# Designing an antibody against adenylate kinase

The target is an adenylate kinase from Lachnospiraceae, possibly just one domain of the protein.

Target sequence: MKQHIHIFGASGSGTTTIAQGICKKIGYQNFDSDNYFWLPTTDPFTMVRDRQECMRLIQNDFQSHNQWILSFSITGWGEMLLPLFDLVVFVYVPQDIRMERLKKREYERYGDRMLIGGDRYQKSLDFIEWASAYDLGTKNGRSLQKHEAWLKKVTCPVIRVDNRNLEESIQKVINAI

The binder is an antibody Fv with a heavy chain (HC) and a light chain (LC).

Starting design: VH: QVQLQQSGPELVRPGASVKMSCKASGYTFTDYYMHWVKQRPGQALEWIGMIFPENDLTTLNQKFRGKATLNVDKSSNTAYMQLSSLTSEDSAVYYCARDSDDDDYWGQGTTLTVSS VL: DIQMTQSPASLSASVGETVTITCRASENAYYFLTWYQQKQGKSPQLLVYNVNWLAEGVPSRFSGSGSGTQFSLKINSLQPEDFGGYFCQHTGSTPHTFGGGTKLEVK

The site spans helices and loops. One part includes F37, W38, V48, R51 and W77; another includes W130, the loop from G137 to G141, and helix residues from Q145 to K153. Antibody residues are marked HC or LC, and unmarked residues are the target's. Numbering is sequential along each chain, rather than by an antibody scheme.

All structures and outcomes here are computed predictions, untested by experiment. Each variant is made from, and compared with, the best design so far.

## LC G92W

LC G92, in CDR-L3, only grazes K139 and N140. Replacing it with tryptophan brings a predicted gain and is carried forward.

The indole rests against W130, K139 and N140, and its backbone forms a hydrogen bond with that of N140. Neighbouring LC T91 also gains a backbone hydrogen bond to N140, although HC Y33 loses contact with L136 and G137. A better fit against the N140 loop is the likely benefit.

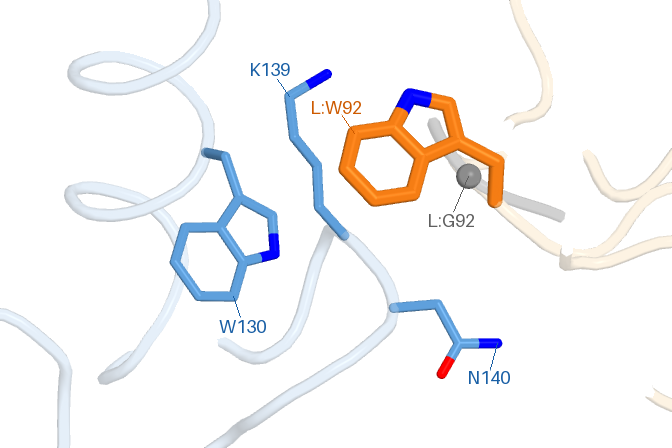
LC G92W beside target W130, K139 and N140, with the old side chain gray, the new one orange and the target blue. Here and below, any dashes link polar atoms that lie close in one sampled model; only those that persist from model to model count as bonds in the text.

## LC Y31A

In CDR-L1, LC Y31 lies against F37, W38 and V48. Alanine gives a large predicted gain and is kept.

Its methyl group still reaches F37 and W38. Meanwhile, LC N50 gains contact with F37 and a hydrogen bond to the G76 backbone, and LC V51 meets V48. The tyrosine may have been holding CDR-L2 away from the surface: a residue can touch the target extensively and still be too large.

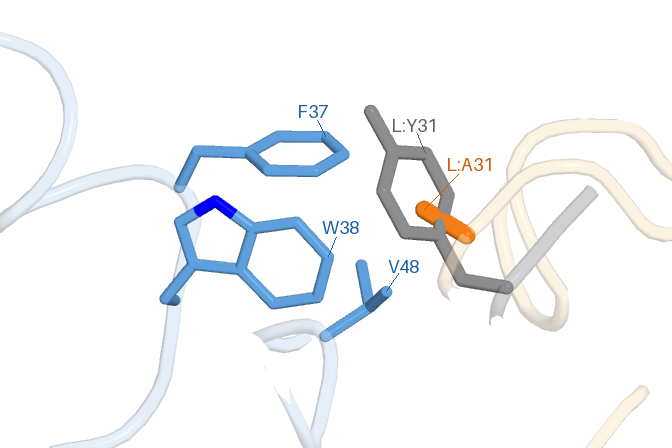
LC Y31A with target F37, W38 and V48.

## HC D31N + LC N50F

HC D31, in CDR-H1, touches A149 and forms a salt bridge with K152. LC N50, in CDR-L2, touches F37 and hydrogen-bonds to the G76 backbone. The pair yields a predicted gain, and both replacements stay.

HC N31 contacts A149 and K152 without the salt bridge. LC F50 trades its hydrogen bond for packing against F37, G76 and W77. A phenyl ring plausibly suits these aromatic neighbours, but neither replacement can be credited alone.

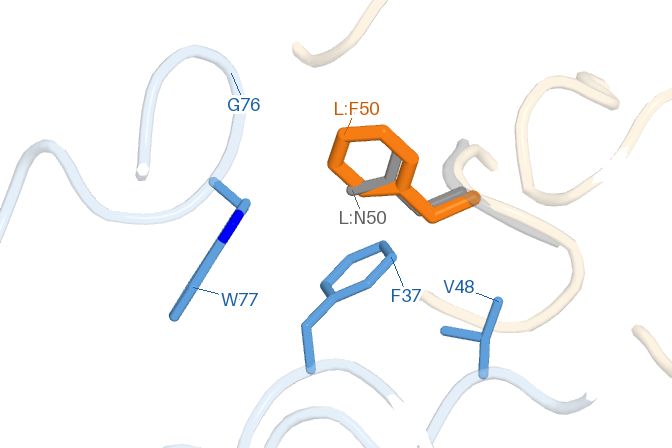
LC N50F among target F37, V48, G76 and W77.

## LC Y49W + LC S93W

Framework residue LC Y49 brushes R51, while LC S93 in CDR-L3 makes only faint contact with T138 and K139. A large predicted loss follows, and the variant is set aside.

The antibody cannot be placed on the target with confidence, so there are no reliable new contacts to interpret. One or both tryptophans may be too bulky.

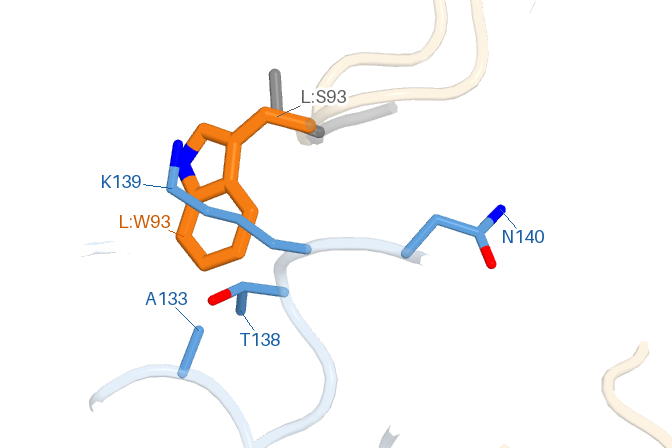
LC S93W, laid onto the earlier design's pose, with target A133, T138, K139 and N140.

## LC W92F

LC W92 now sits against W130 and N140, sharing a backbone hydrogen bond with the latter. Phenylalanine produces a predicted loss, so tryptophan stays.

The smaller ring retains W130 and the hydrogen bond, but leans on K139 instead of N140. This modest change does not clearly explain the result.

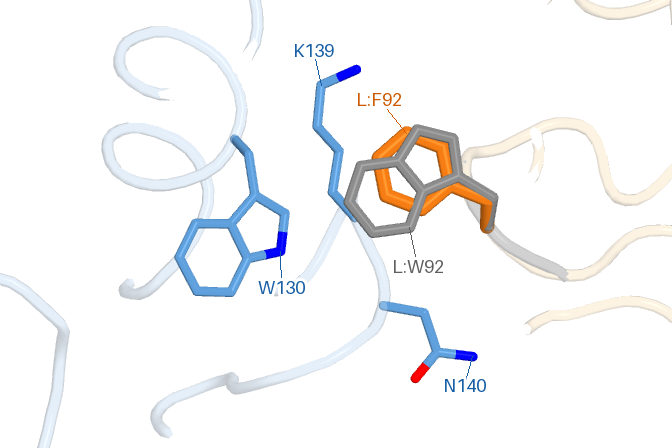
LC W92F near target W130, K139 and N140.

## LC F32D

LC F32, in CDR-L1, covers N140 and G141. With aspartate there, the result is a predicted loss, and the replacement is dropped.

LC D32 touches and hydrogen-bonds to N140 but misses G141. LC T91 loses its hydrogen bonds to N140, and the salt bridge between HC D101 and K146 disappears. The new polar contact probably cannot make up for the ring's coverage of the loop.

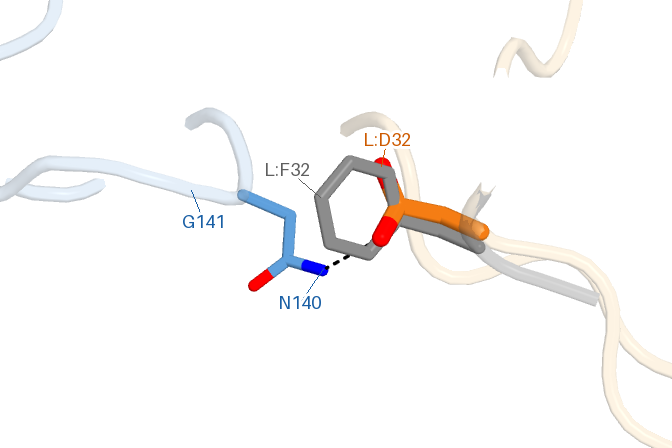
LC F32D beside target N140 and G141.

## LC F50N + LC W92F

LC F50 contacts F37, G76 and W77, and LC W92 contacts W130 and N140. Replacing both leaves the prediction about level, and the best design so far stands.

LC N50 recovers its hydrogen bond to the G76 backbone, and LC V51 regains V48. LC F92 keeps W130 and the backbone bond to N140. Since LC W92F alone is a predicted loss, asparagine may compensate here, which cautions against treating LC F50 as essential.

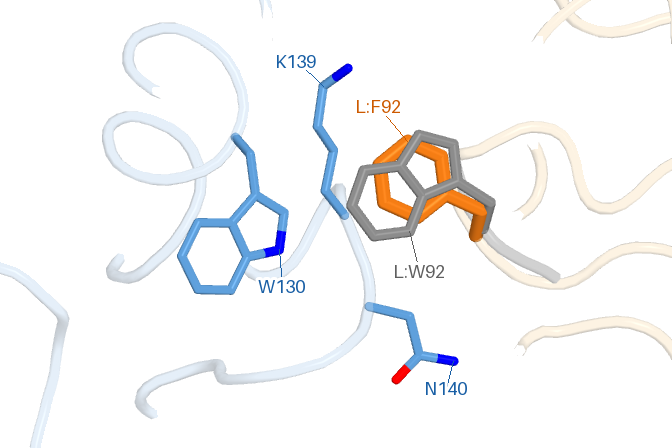
LC W92F with target W130, K139 and N140.

## LC F32I

Isoleucine replaces the ring of LC F32 over N140 and G141. This is a predicted loss and is not kept.

LC I32 reaches only N140. Elsewhere, LC A31 loses F37 and LC W53 loses C54, though LC Y49 gains a hydrogen bond to R51. Hydrophobicity alone seems insufficient: a branched chain cannot reproduce a broad, flat ring.

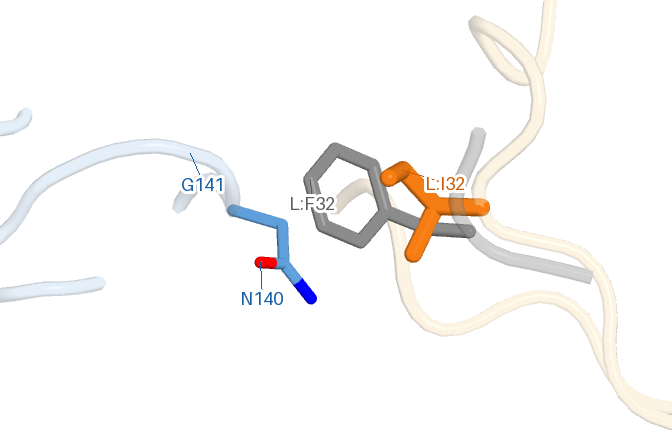
LC F32I next to target N140 and G141.

## LC W92Q

Glutamine takes the place of LC W92, whose indole lies against W130 and N140. There is no clear predicted gain or loss, and tryptophan is retained.

LC Q92 gives up that packing but preserves the backbone hydrogen bond to N140. An aromatic side chain therefore appears optional. Phenylalanine preserves the same bond, however, so the contacts leave its poorer showing unexplained.

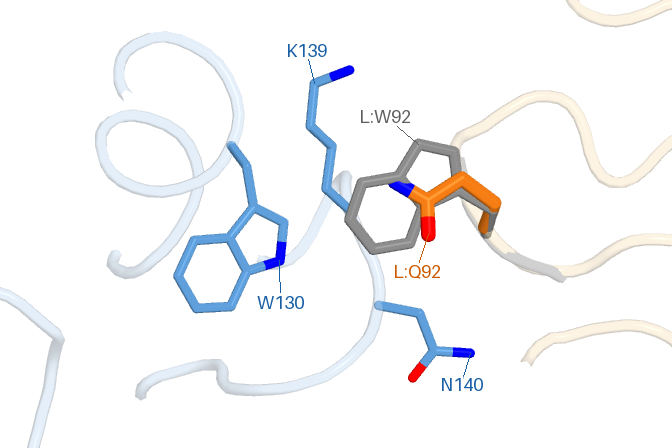
LC W92Q alongside target W130, K139 and N140.

## LC F32N

LC F32, resting on N140 and G141, becomes asparagine. The variant shows a predicted loss, so phenylalanine remains.

LC N32 touches N140 alone. Charged, aliphatic and neutral polar replacements all lose G141, which suggests that shape and reach matter most. Having no side chain, glycine exposes backbone that a flat ring can cover well.

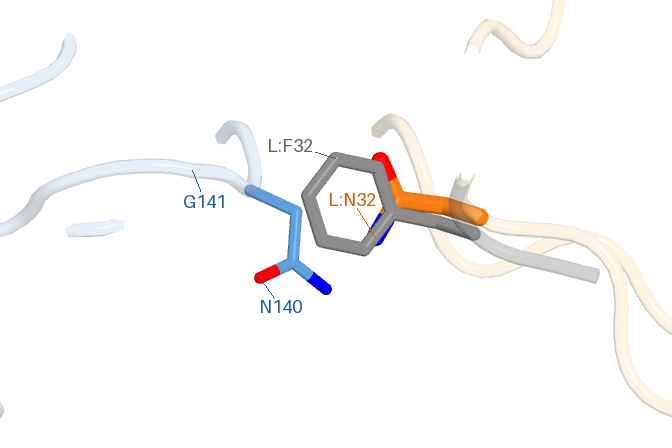
LC F32N with target N140 and G141.

## HC D99W + LC F50V

HC D99, in CDR-H3, just reaches K146, while LC F50 lies against F37, G76 and W77. Together the replacements cause a large predicted loss, and neither is kept.

HC W99 finds no stable contact with the target. LC V50 touches F37 and V48 but leaves G76 and W77, and HC Y33 loses its hydrogen bond to Q145. Either misplaced bulk in CDR-H3 or the retreat from G76 could be responsible.

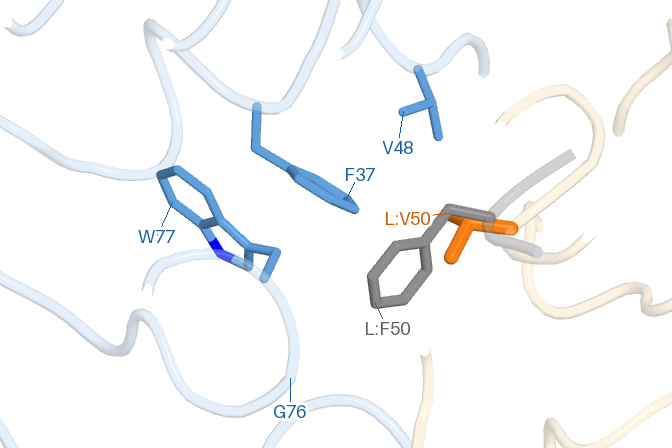
LC F50V amid target F37, V48, G76 and W77.

## HC F52I + LC F32D

HC F52, in CDR-H2, rests on Q145, and LC F32 on N140 and G141. The combination comes out as a predicted loss and is discarded.

HC I52 still touches Q145, but HC L57 no longer does, and HC Y33 switches its hydrogen bond from Q145 to S143. LC D32 again bonds to N140 and misses G141. Because LC F32D is unfavorable alone, this says little about HC F52I.

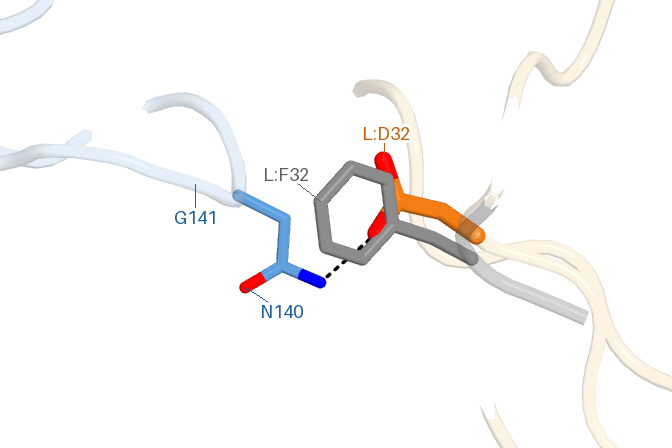
LC F32D near target N140 and G141.

## HC Y32Q + HC T59Y

HC Y32, in CDR-H1, hydrogen-bonds to K153, and HC T59, in CDR-H2, skims T138. A predicted loss results, leaving the best design so far unchanged.

HC Q32 scarcely reaches K153. HC Y59 lies against T138 and hydrogen-bonds to the L136 backbone, but HC L57 loses L136, LC T94 loses its packing against T138, and HC Y33 loses its bond to Q145. The new tyrosine may displace its neighbours, though the lost K153 bond could also matter.

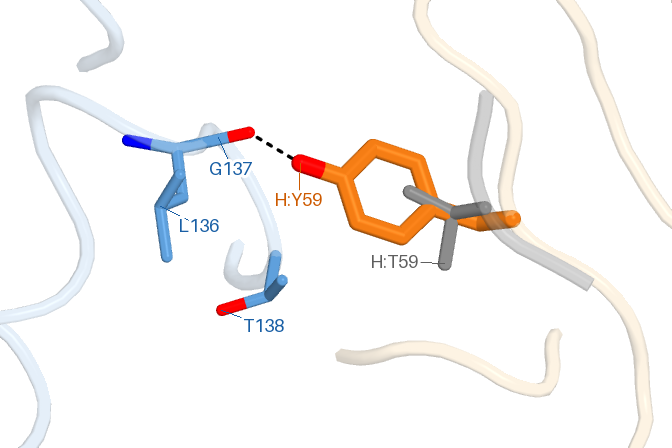
HC T59Y beside target L136, G137 and T138.

## HC N31D + LC W53Y

HC N31 touches A149 and K152. LC W53, in CDR-L2, nestles among F37, V48, R51, C54 and W77 and hydrogen-bonds to the R49 backbone. This pair brings a large predicted loss and is not adopted.

LC Y53 keeps most of those contacts, gaining D50 but losing C54. HC D31 restores its salt bridge to K152, while HC E54 loses its own, and the HC hydrogen bonds to Q145 and K153 vanish. A phenol may fill the pocket less well than an indole, but the two effects cannot be separated.

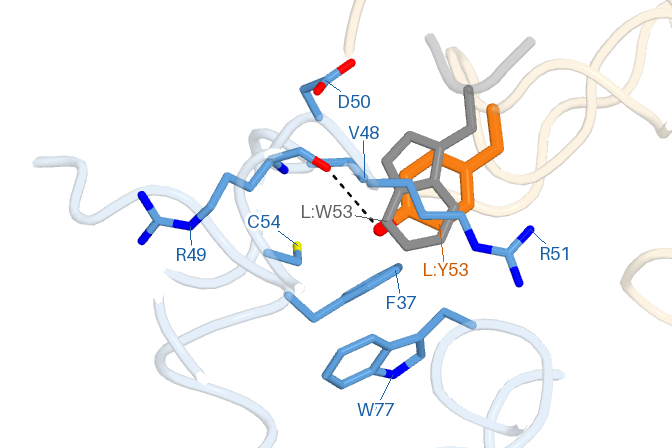
LC W53Y among target F37, V48, R49, D50, R51, C54 and W77.

## HC D102T + LC A31R

HC D102, in CDR-H3, sits near the like-charged E79, and LC A31 touches F37 and W38. The outcome is a large predicted loss, so both original residues stay.

The antibody shifts on the target. HC T102 has no lasting contact, and LC R31 touches only V48. LC F50 loses G76 and W77, and LC N52 loses its hydrogen bond to the V48 backbone. As with tyrosine, bulk at LC 31 may keep CDR-L2 from settling, obscuring any benefit of removing the charge repulsion.

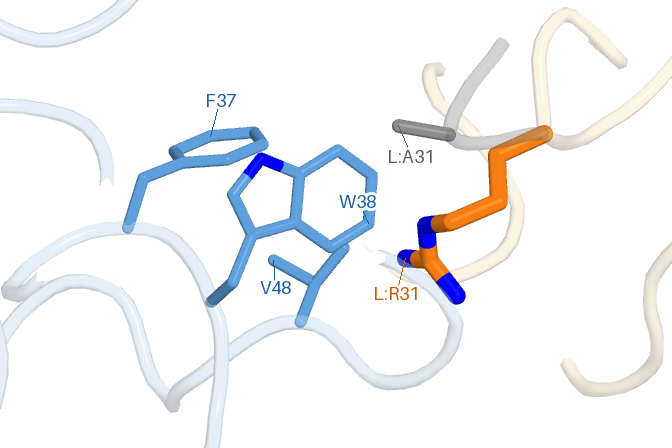
LC A31R with target F37, W38 and V48.

## The final design

The best design overall carries HC D31N + LC Y31A + LC N50F + LC G92W. It is a large predicted gain over the start, with a confidently modelled interface.

Final design: VH: QVQLQQSGPELVRPGASVKMSCKASGYTFTNYYMHWVKQRPGQALEWIGMIFPENDLTTLNQKFRGKATLNVDKSSNTAYMQLSSLTSEDSAVYYCARDSDDDDYWGQGTTLTVSS VL: DIQMTQSPASLSASVGETVTITCRASENAYAFLTWYQQKQGKSPQLLVYFVNWLAEGVPSRFSGSGSGTQFSLKINSLQPEDFGGYFCQHTWSTPHTFGGGTKLEVK

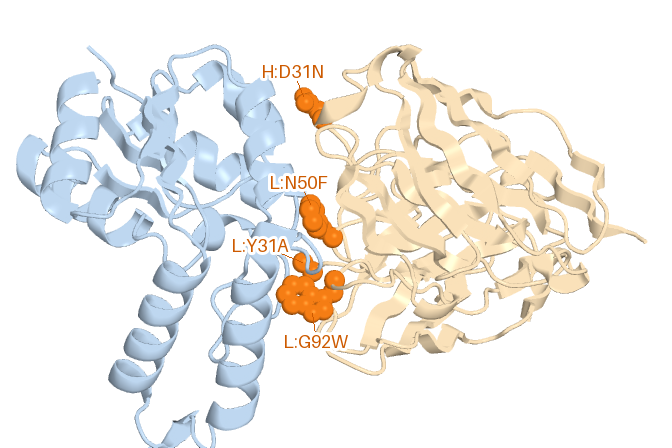
The final complex, with the target pale blue, the antibody pale orange and side chains that differ from the start as orange spheres.

## What the target wants

Around F37 and W77, the predictions favor a small residue at LC 31, apparently letting CDR-L2 approach. LC W53 carries extensive packing here, while LC 50 accommodates phenylalanine or asparagine, both reaching G76.

At the N140 loop, they favor the flat ring of LC F32 and hydrogen bonds from LC 91 and LC 92. Tryptophan and glutamine do comparably at LC 92. On the adjoining helix, the favored design keeps HC Y33 bonded to Q145, HC Y32 to K153, HC E54 to K152 and HC D101 to K146, although none is tested alone.

The predictions argue against bulk at LC 31 and against smaller, nonaromatic residues at LC 32. With less certainty, since the evidence comes from paired replacements, they also disfavor changing LC W53 or adding large aromatics at the lightly touching positions LC 49, LC 93, HC 59 and HC 99.